# Reading a Binder Against a Tail Terminator Protein

The target is a tail terminator, the kind of protein that caps the growing tail tube of a long-tailed phage.

Target sequence: MPDSFRLTTLKALTSALEEITIANGYQHDLADRVHRGRVIVTQEDEIPLVTILEKPVFPEQLPTPGGSAASETKLELLIQGFADDDRRNPTDPAYLLLADVQKRLAVEKLRSDGFDIFGLGERVMSLNIGQGVVRPPDAVVSDTAFFWLPVTLTIGEKFNDPFA

The site combines strands and loops. Leu78, Val133, Trp148 and Pro150 give it a greasy face, with Phe58 and Pro56 on a neighboring loop. Among them are charged residues: Glu54, Lys55, Glu76 and Arg135.

The binder is a 91-residue minibinder.

Starting sequence: SGEEVARILGERFKDYPDFLKPNGSDMSEVMYFLFIVIYNILAQALADGASLEEIKKVTDEILKAYDENKDNPNPHVAVDAIFEVLKNFLQ

In silico complex, binder last:
Amino acid sequence: MPDSFRLTTLKALTSALEEITIANGYQHDLADRVHRGRVIVTQEDEIPLVTILEKPVFPEQLPTPGGSAASETKLELLIQGFADDDRRNPTDPAYLLLADVQKRLAVEKLRSDGFDIFGLGERVMSLNIGQGVVRPPDAVVSDTAFFWLPVTLTIGEKFNDPFA
Amino acid sequence: SGEEVARILGERFKDYPDFLKPNGSDMSEVMYFLFIVIYNILAQALADGASLEEIKKVTDEILKAYDENKDNPNPHVAVDAIFEVLKNFLQ
């Protein structure tokens, strides 16, 4: 079943984050620990865990007509990272996990001098890695500390064939 | 659908720019991320069987919690109040 290029890009981001492993020189192991569209961690989830959320598109923010057959699309994402418990310094694990995620994304941002982000060539035009915010544990999102990291991808999509 | 939730949020949040775009204030730098979290929680709740009326009601309660706390210079005070609304909604 073919994926749209938008989904291909999100899957590539997922795979890149799952390369955060001890074997690859990181401080965490996120193989099989990165999920798209999940907002809340449950007791069944193994920590550390990373989720990728998309910003909604409002009707008044739709692009104006008159573009080419291909269009530039911004994917405004929020990466949530859920860190291990540390009773002494509860937010320290979230800062460490954030650093690994930022390091991993920086590697992809610089791949082939930015011309091959995620290995997807020039159709991924840019990767913007924003400033992270670390939150202490709360009762809604996580029992342990977590971070919010804004990431914006700019991609080329074909409005007449999103699966190309 | 997530599109229905986005429409509801767009209508309710149109006068709350700190949720819609970062603008350099400490409040907007946190509320913008919280807005993304709110959207995803409510979209999942709708998919899980919540009614559009329930989504509208909790959205109004979220904005009330924000309005009651927006004068605090620490934006996480408003985050905590909003999370309490969401906790009660998700029970």

Its second helix does most of the work. Phe33 and Leu34 lie against the greasy face, Phe35 reaches Phe58, and Asn40 hydrogen-bonds to the backbone of Glu54. On the fourth helix, Asp80 forms a salt bridge with Arg135. Nothing here is measured in a lab: the structures are modelled, and each effect is called from a structure prediction model's score for the interface.

## Phenylalanine 33 to methionine, isoleucine 36 to arginine, isoleucine 41 to histidine, histidine 76 to phenylalanine

Q: Three of these mutations fall on the second helix and one, at position 76, on the fourth. What happens when they arrive together?

A: This candidate is predicted to bind about as well as the starting design, which stays the best design so far. Met33 keeps all of Phe33's contacts, and Arg36 gains a salt bridge with the target's Glu76. But Phe76 loses histidine's hydrogen bond to Arg135, and His41 keeps Val39 while giving up Ile40. Perhaps the gained and lost polar contacts offset each other.

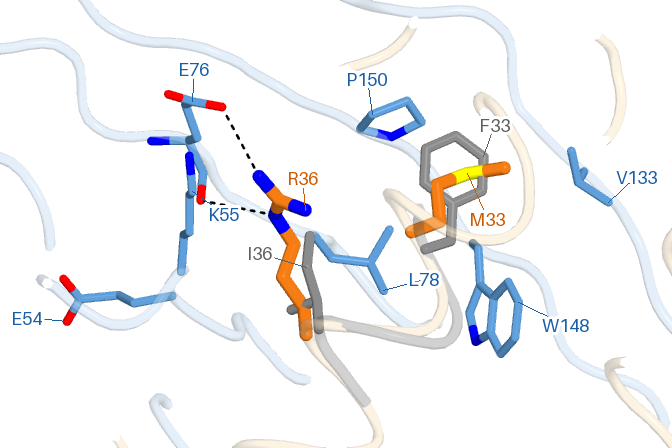
Phenylalanine 33 to methionine and isoleucine 36 to arginine, with the old side chains gray, the new ones orange and target residues including Glu76, Leu78 and Trp148 blue. The close-ups each come from a single predicted structure, whose polar contacts are dashed; a bond that most other predictions lack is treated as absent in the text.

## Phenylalanine 83 to leucine

Q: Position 83 is on the fourth helix, where phenylalanine touches Asp138, Val140, Val141 and Trp148. Does it need an aromatic ring?

A: Apparently not: binding is predicted to stay about the same, and the mutation is not carried forward. The smaller Leu83 still meets Asp138 and Val140 but no longer reaches Val141 or Trp148. Those two contacts probably add little here.

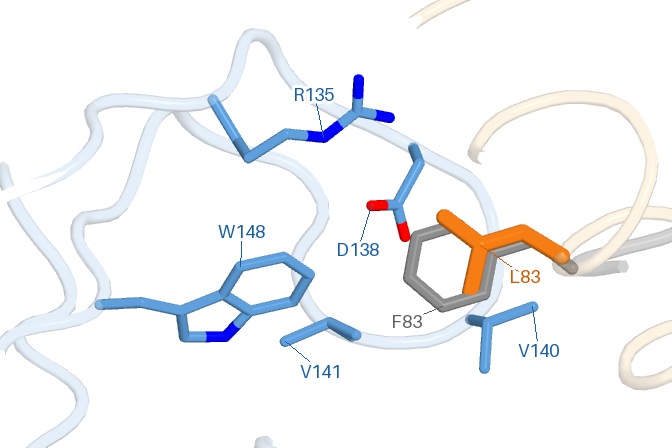
Phenylalanine 83 to leucine, shown with target residues Asp138, Val140, Val141 and Trp148.

## Tyrosine 32 to arginine, asparagine 40 to histidine

Q: Both positions are on the second helix. Tyr32 sits by Lys55 and hydrogen-bonds to Glu76, while Asn40 lies against Val39 and Leu53. What does the pair do?

A: It is predicted to strengthen binding by a large margin, and it becomes the best design so far. The contacts do not explain why. Arg32 loses its steady hold on the target, while His40 keeps everything asparagine had, including the hydrogen bond to the backbone of Glu54. The two mutations come together, so neither can claim the gain.

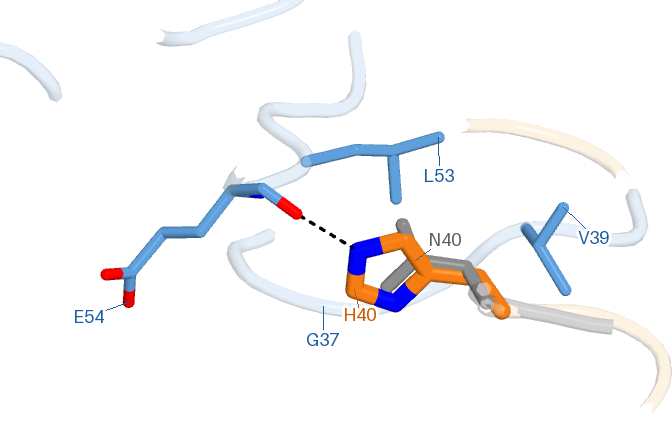
Asparagine 40 to histidine, shown with target residues Val39, Leu53 and Glu54.

## Leucine 34 to serine, tyrosine 39 to leucine

Q: Leu34 rests on the target's Trp148, and Tyr39, further along the same helix, rests on Pro56. Can both give way to smaller side chains?

A: This candidate is expected to be a weaker binder, so both mutations are dropped. Leu39 still covers Pro56, but Ser34 makes only faint contact with Trp148. A small, polar serine probably offers that large aromatic residue too little greasy surface, though the pair is not tested separately.

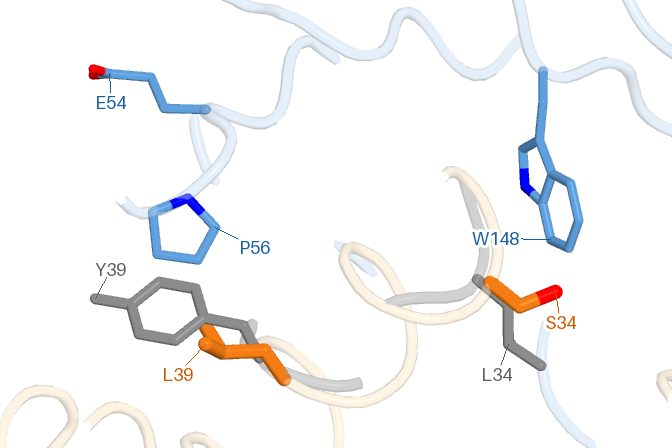
Leucine 34 to serine and tyrosine 39 to leucine, shown with target residues Pro56 and Trp148.

## Alanine 6 to glutamate, valine 37 to tryptophan, aspartate 80 to glutamate, phenylalanine 83 to threonine

Q: These mutations span three helices. Before them, Ala6 lightly brushes Pro56 and Phe58, Val37 meets Trp148, Asp80 pairs with Arg135, and Phe83 covers Val140, Val141 and Trp148. How does the set fare?

A: Binding is predicted to weaken severely, and the best design so far is unchanged. The model no longer places the binder with confidence, so the new contacts cannot be read. Any of the four could be at fault; the much larger tryptophan is one suspect, but nothing isolates it.

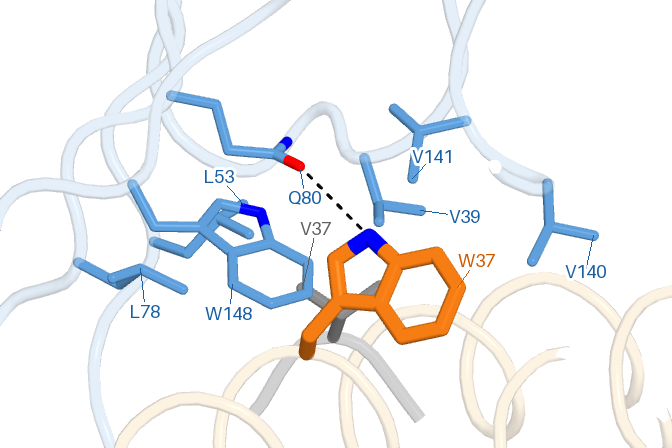
Valine 37 to tryptophan, shown with target residues Val39, Leu53, Leu78 and Trp148.

## Isoleucine 36 to tyrosine, tyrosine 39 to isoleucine

Q: On the second helix, Ile36 sits against Lys55 and Leu78, with Tyr39 against Pro56. What if the aromatic ring moves from 39 to 36?

A: The candidate is expected to be a far weaker binder and is set aside. Yet Tyr36 keeps both old contacts and adds Glu54, and Ile39 still touches Pro56. The contact picture does not account for so large a loss, nor does it show which mutation causes it.

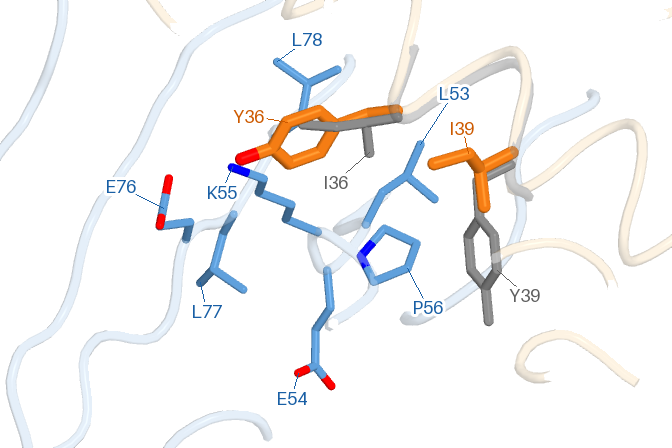
Isoleucine 36 to tyrosine and tyrosine 39 to isoleucine, shown with target residues Glu54, Lys55, Pro56 and Leu78.

## Alanine 6 to threonine

Q: Position 6 is on the first helix, where alanine only grazes Pro56 and Phe58. Does a slightly larger side chain help?

A: No change of note is predicted, and alanine stays. Thr6 sits more firmly against Phe58 but loses its light touch on Pro56. This spot is probably too marginal for a small change in size to matter.

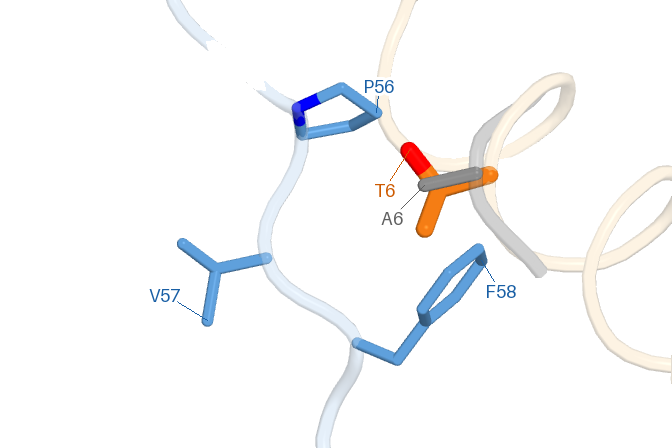
Alanine 6 to threonine, shown with target residues Pro56, Val57 and Phe58.

## Leucine 34 to methionine, lysine 87 to proline

Q: Position 34 faces Trp148 again, this time with a greasy replacement. Lys87, on the fourth helix, lightly touches Ala139 and Val140. What does this pair do?

A: It is predicted to weaken binding, and neither mutation is kept. Met34 still covers Trp148, while Pro87 loses its hold on the target. Elsewhere Phe89 gains Ile40, and Gln91 gains a hydrogen bond to the backbone of Val140. Proline often disturbs helices, which may contribute, but methionine cannot be cleared.

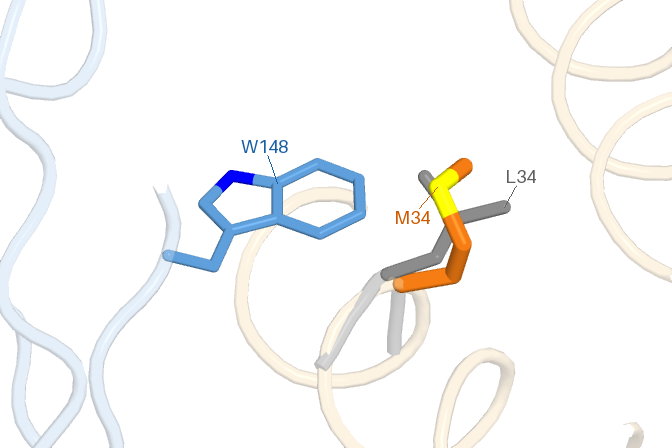
Leucine 34 to methionine, shown with target residue Trp148.

## Histidine 40 to lysine

Q: His40 now lies against Val39 and Leu53 and hydrogen-bonds to the backbone of Glu54. Can lysine take its place?

A: This lone mutation is predicted to weaken binding drastically, so histidine remains. The model gives no trustworthy placement, leaving the new contacts unknown. A long, charged lysine may be a poor match for greasy Val39 and Leu53.

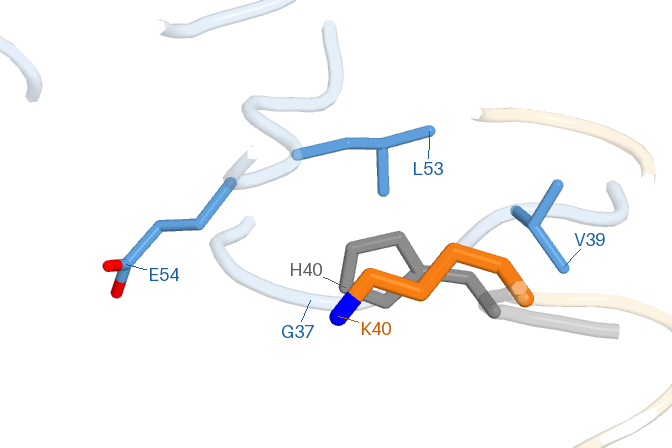
Histidine 40 to lysine, shown with target residues Val39, Leu53 and Glu54.

## Histidine 40 to tyrosine

Q: At the same position, what about an uncharged aromatic side chain that is larger than histidine?

A: Tyrosine is expected to make a weaker binder, and histidine stays again. Tyr40 keeps Val39, Leu53 and the hydrogen bond to the backbone of Glu54, and even gains packing against Glu54. The listed contacts therefore do not explain the loss.

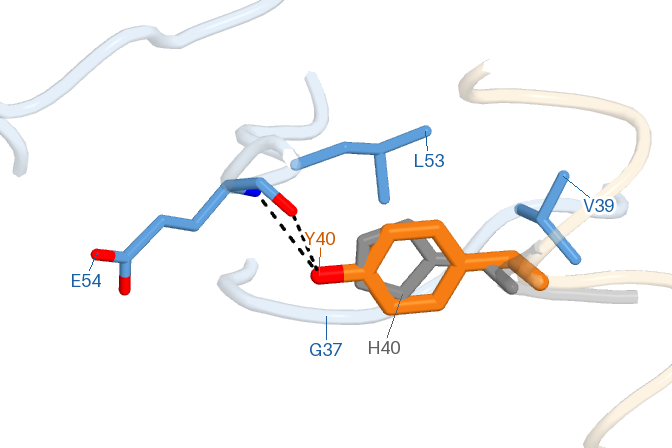
Histidine 40 to tyrosine, shown with target residues Val39, Leu53 and Glu54.

## Phenylalanine 33 to proline

Q: Phe33 sits on the second helix, against Leu78, Val133, Trp148 and Pro150. What follows when proline replaces it?

A: The mutation is predicted to strengthen binding, and this candidate becomes the best design so far. That is surprising, since proline usually fits poorly within a helix. The smaller Pro33 keeps Leu78 and Trp148 but loses Val133 and Pro150, and His76 no longer packs against Arg135. Contacts alone do not explain the gain.

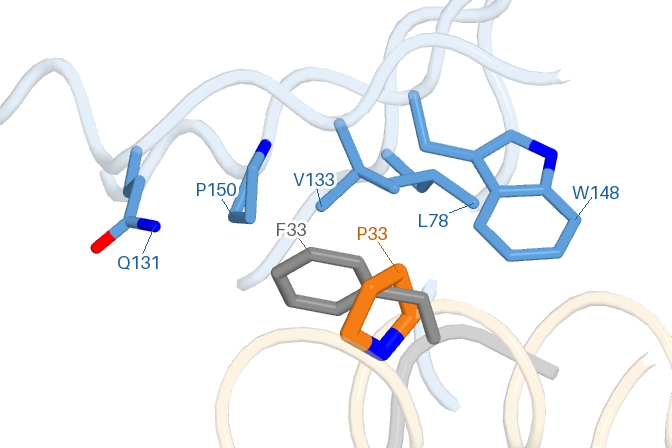
Phenylalanine 33 to proline, shown with target residues Leu78, Val133, Trp148 and Pro150.

## Isoleucine 36 to leucine, valine 79 to tyrosine

Q: Ile36 touches Lys55 and Leu78, and Val79, on the fourth helix, touches Arg135. How does this pair do?

A: It is predicted to weaken binding by a large margin and is not carried forward. No reliable placement emerges, so there are no new contacts to compare. Leucine is close to isoleucine in size and greasiness, while tyrosine is much bigger than valine, but the pair leaves the cause open.

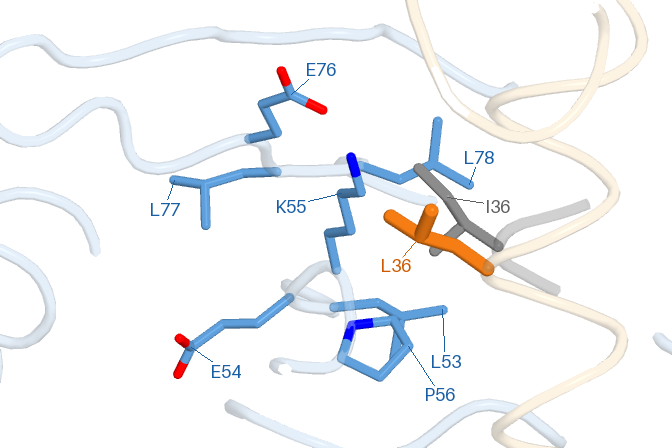
Isoleucine 36 to leucine, shown with target residues Leu53, Lys55, Glu76 and Leu78.

## Alanine 6 to leucine, leucine 9 to phenylalanine

Q: Both positions are on the first helix, near Phe58. Does more greasy bulk there pay off?

A: Binding is expected to hold about level, and the best design so far stands. Leu6 adds Pro56 to its contact with Phe58, Phe9 touches Phe58 as lightly as leucine did, and Ile36 gains Leu53. Extra contact at this edge seems to bring little.

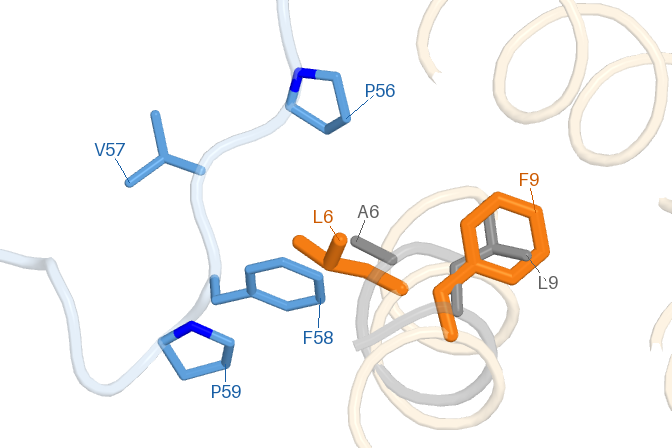
Alanine 6 to leucine and leucine 9 to phenylalanine, shown with target residues Pro56, Phe58 and Pro59.

## Glutamate 29 to asparagine, arginine 32 to tyrosine, phenylalanine 35 to leucine, phenylalanine 83 to leucine

Q: Three mutations are on the second helix and one on the fourth. Position 32 returns to its original tyrosine. What do they do together?

A: The set is predicted to strengthen binding and becomes the best design so far. Asn29 still meets Gln131, and Leu35 still meets Phe58. Leu83 keeps Asp138 and Val140 but loses Val141 and Trp148. The clear gain is Tyr32, which reaches Lys55 and Pro150 where arginine held nothing steadily. That may help, but the credit belongs to the group.

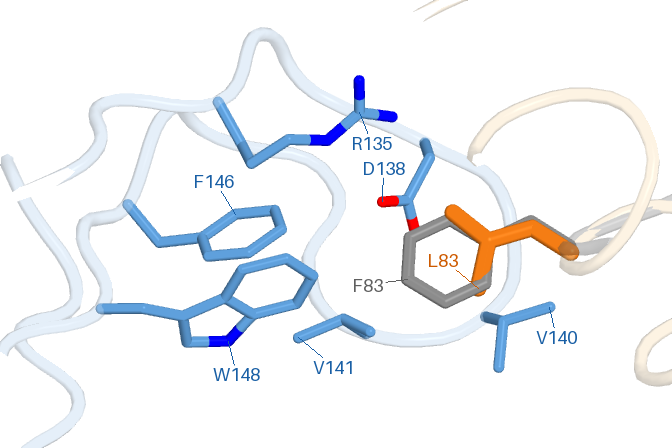
Phenylalanine 83 to leucine, shown with target residues Asp138, Val140, Val141 and Trp148.

## Leucine 20 to serine, leucine 35 to alanine

Q: Leu20, in a loop, grazes Lys55, Phe58 and Gln61, while Leu35 sits against Phe58. What if both are trimmed?

A: Little changes in the prediction, and both leucines stay. Ser20 makes a hydrogen bond to Lys55 through its own backbone, while Ala35 loses steady contact with the target. The new bond may offset the lost greasy contact.

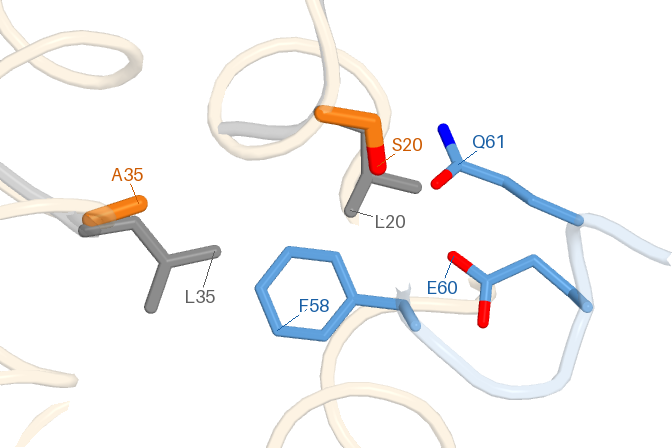
Leucine 20 to serine and leucine 35 to alanine, shown with target residues Phe58, Glu60 and Gln61.

## Asparagine 29 to leucine

Q: Asn29, on the second helix, lies against Gln131. Would a greasy side chain do better?

A: The two are predicted to bind about equally well, so asparagine stays. Leu29 keeps the same contact with Gln131, which suggests that polarity matters little at this position.

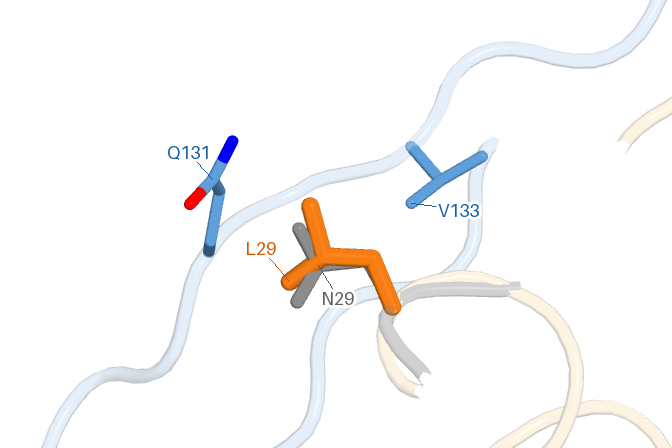
Asparagine 29 to leucine, shown with target residues Gln131 and Val133.

## The best design overall

The best design overall is the one with Asn29, Tyr32, Leu35 and Leu83, built on the earlier Pro33 and His40. It is predicted to bind far more strongly than the starting design.

Final sequence: SGEEVARILGERFKDYPDFLKPNGSDMSNVMYPLLIVIYHILAQALADGASLEEIKKVTDEILKAYDENKDNPNPHVAVDAILEVLKNFLQ

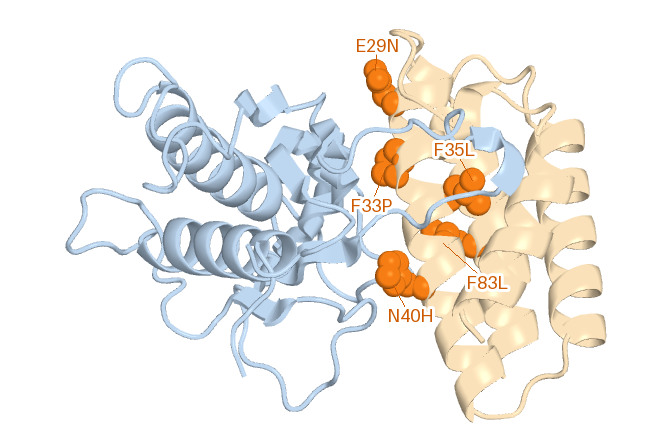
The whole final complex, with the target pale blue, the binder pale orange and the side chains that differ from the start as orange spheres.

## What this target wants from a binder

The predictions favor a second helix that carries most of the interface. At position 40, histidine is the best choice tried: tyrosine and especially lysine do worse as single mutations. At 33, proline beats phenylalanine, though a helix elsewhere may not tolerate it.

Leucine at 34, against Trp148, looks worth keeping, since serine and methionine both appear in weaker pairs. Isoleucine at 36 and tyrosine at 39 are also sensible to keep, with similar doubt: arginine at 36 passes in one neutral group, while the other replacements at these two positions appear only in losing pairs.

On the fourth helix, Asp80 offers a negative charge to Arg135, and leucine suffices at 83. Positions 6, 29 and 35 look forgiving, so they are poor places to seek large gains. What to avoid is lysine at 40 and, more cautiously, the groups that lose a confident placement. Added contacts are no guarantee either: tyrosine at 40 gains one and is still predicted to bind less well.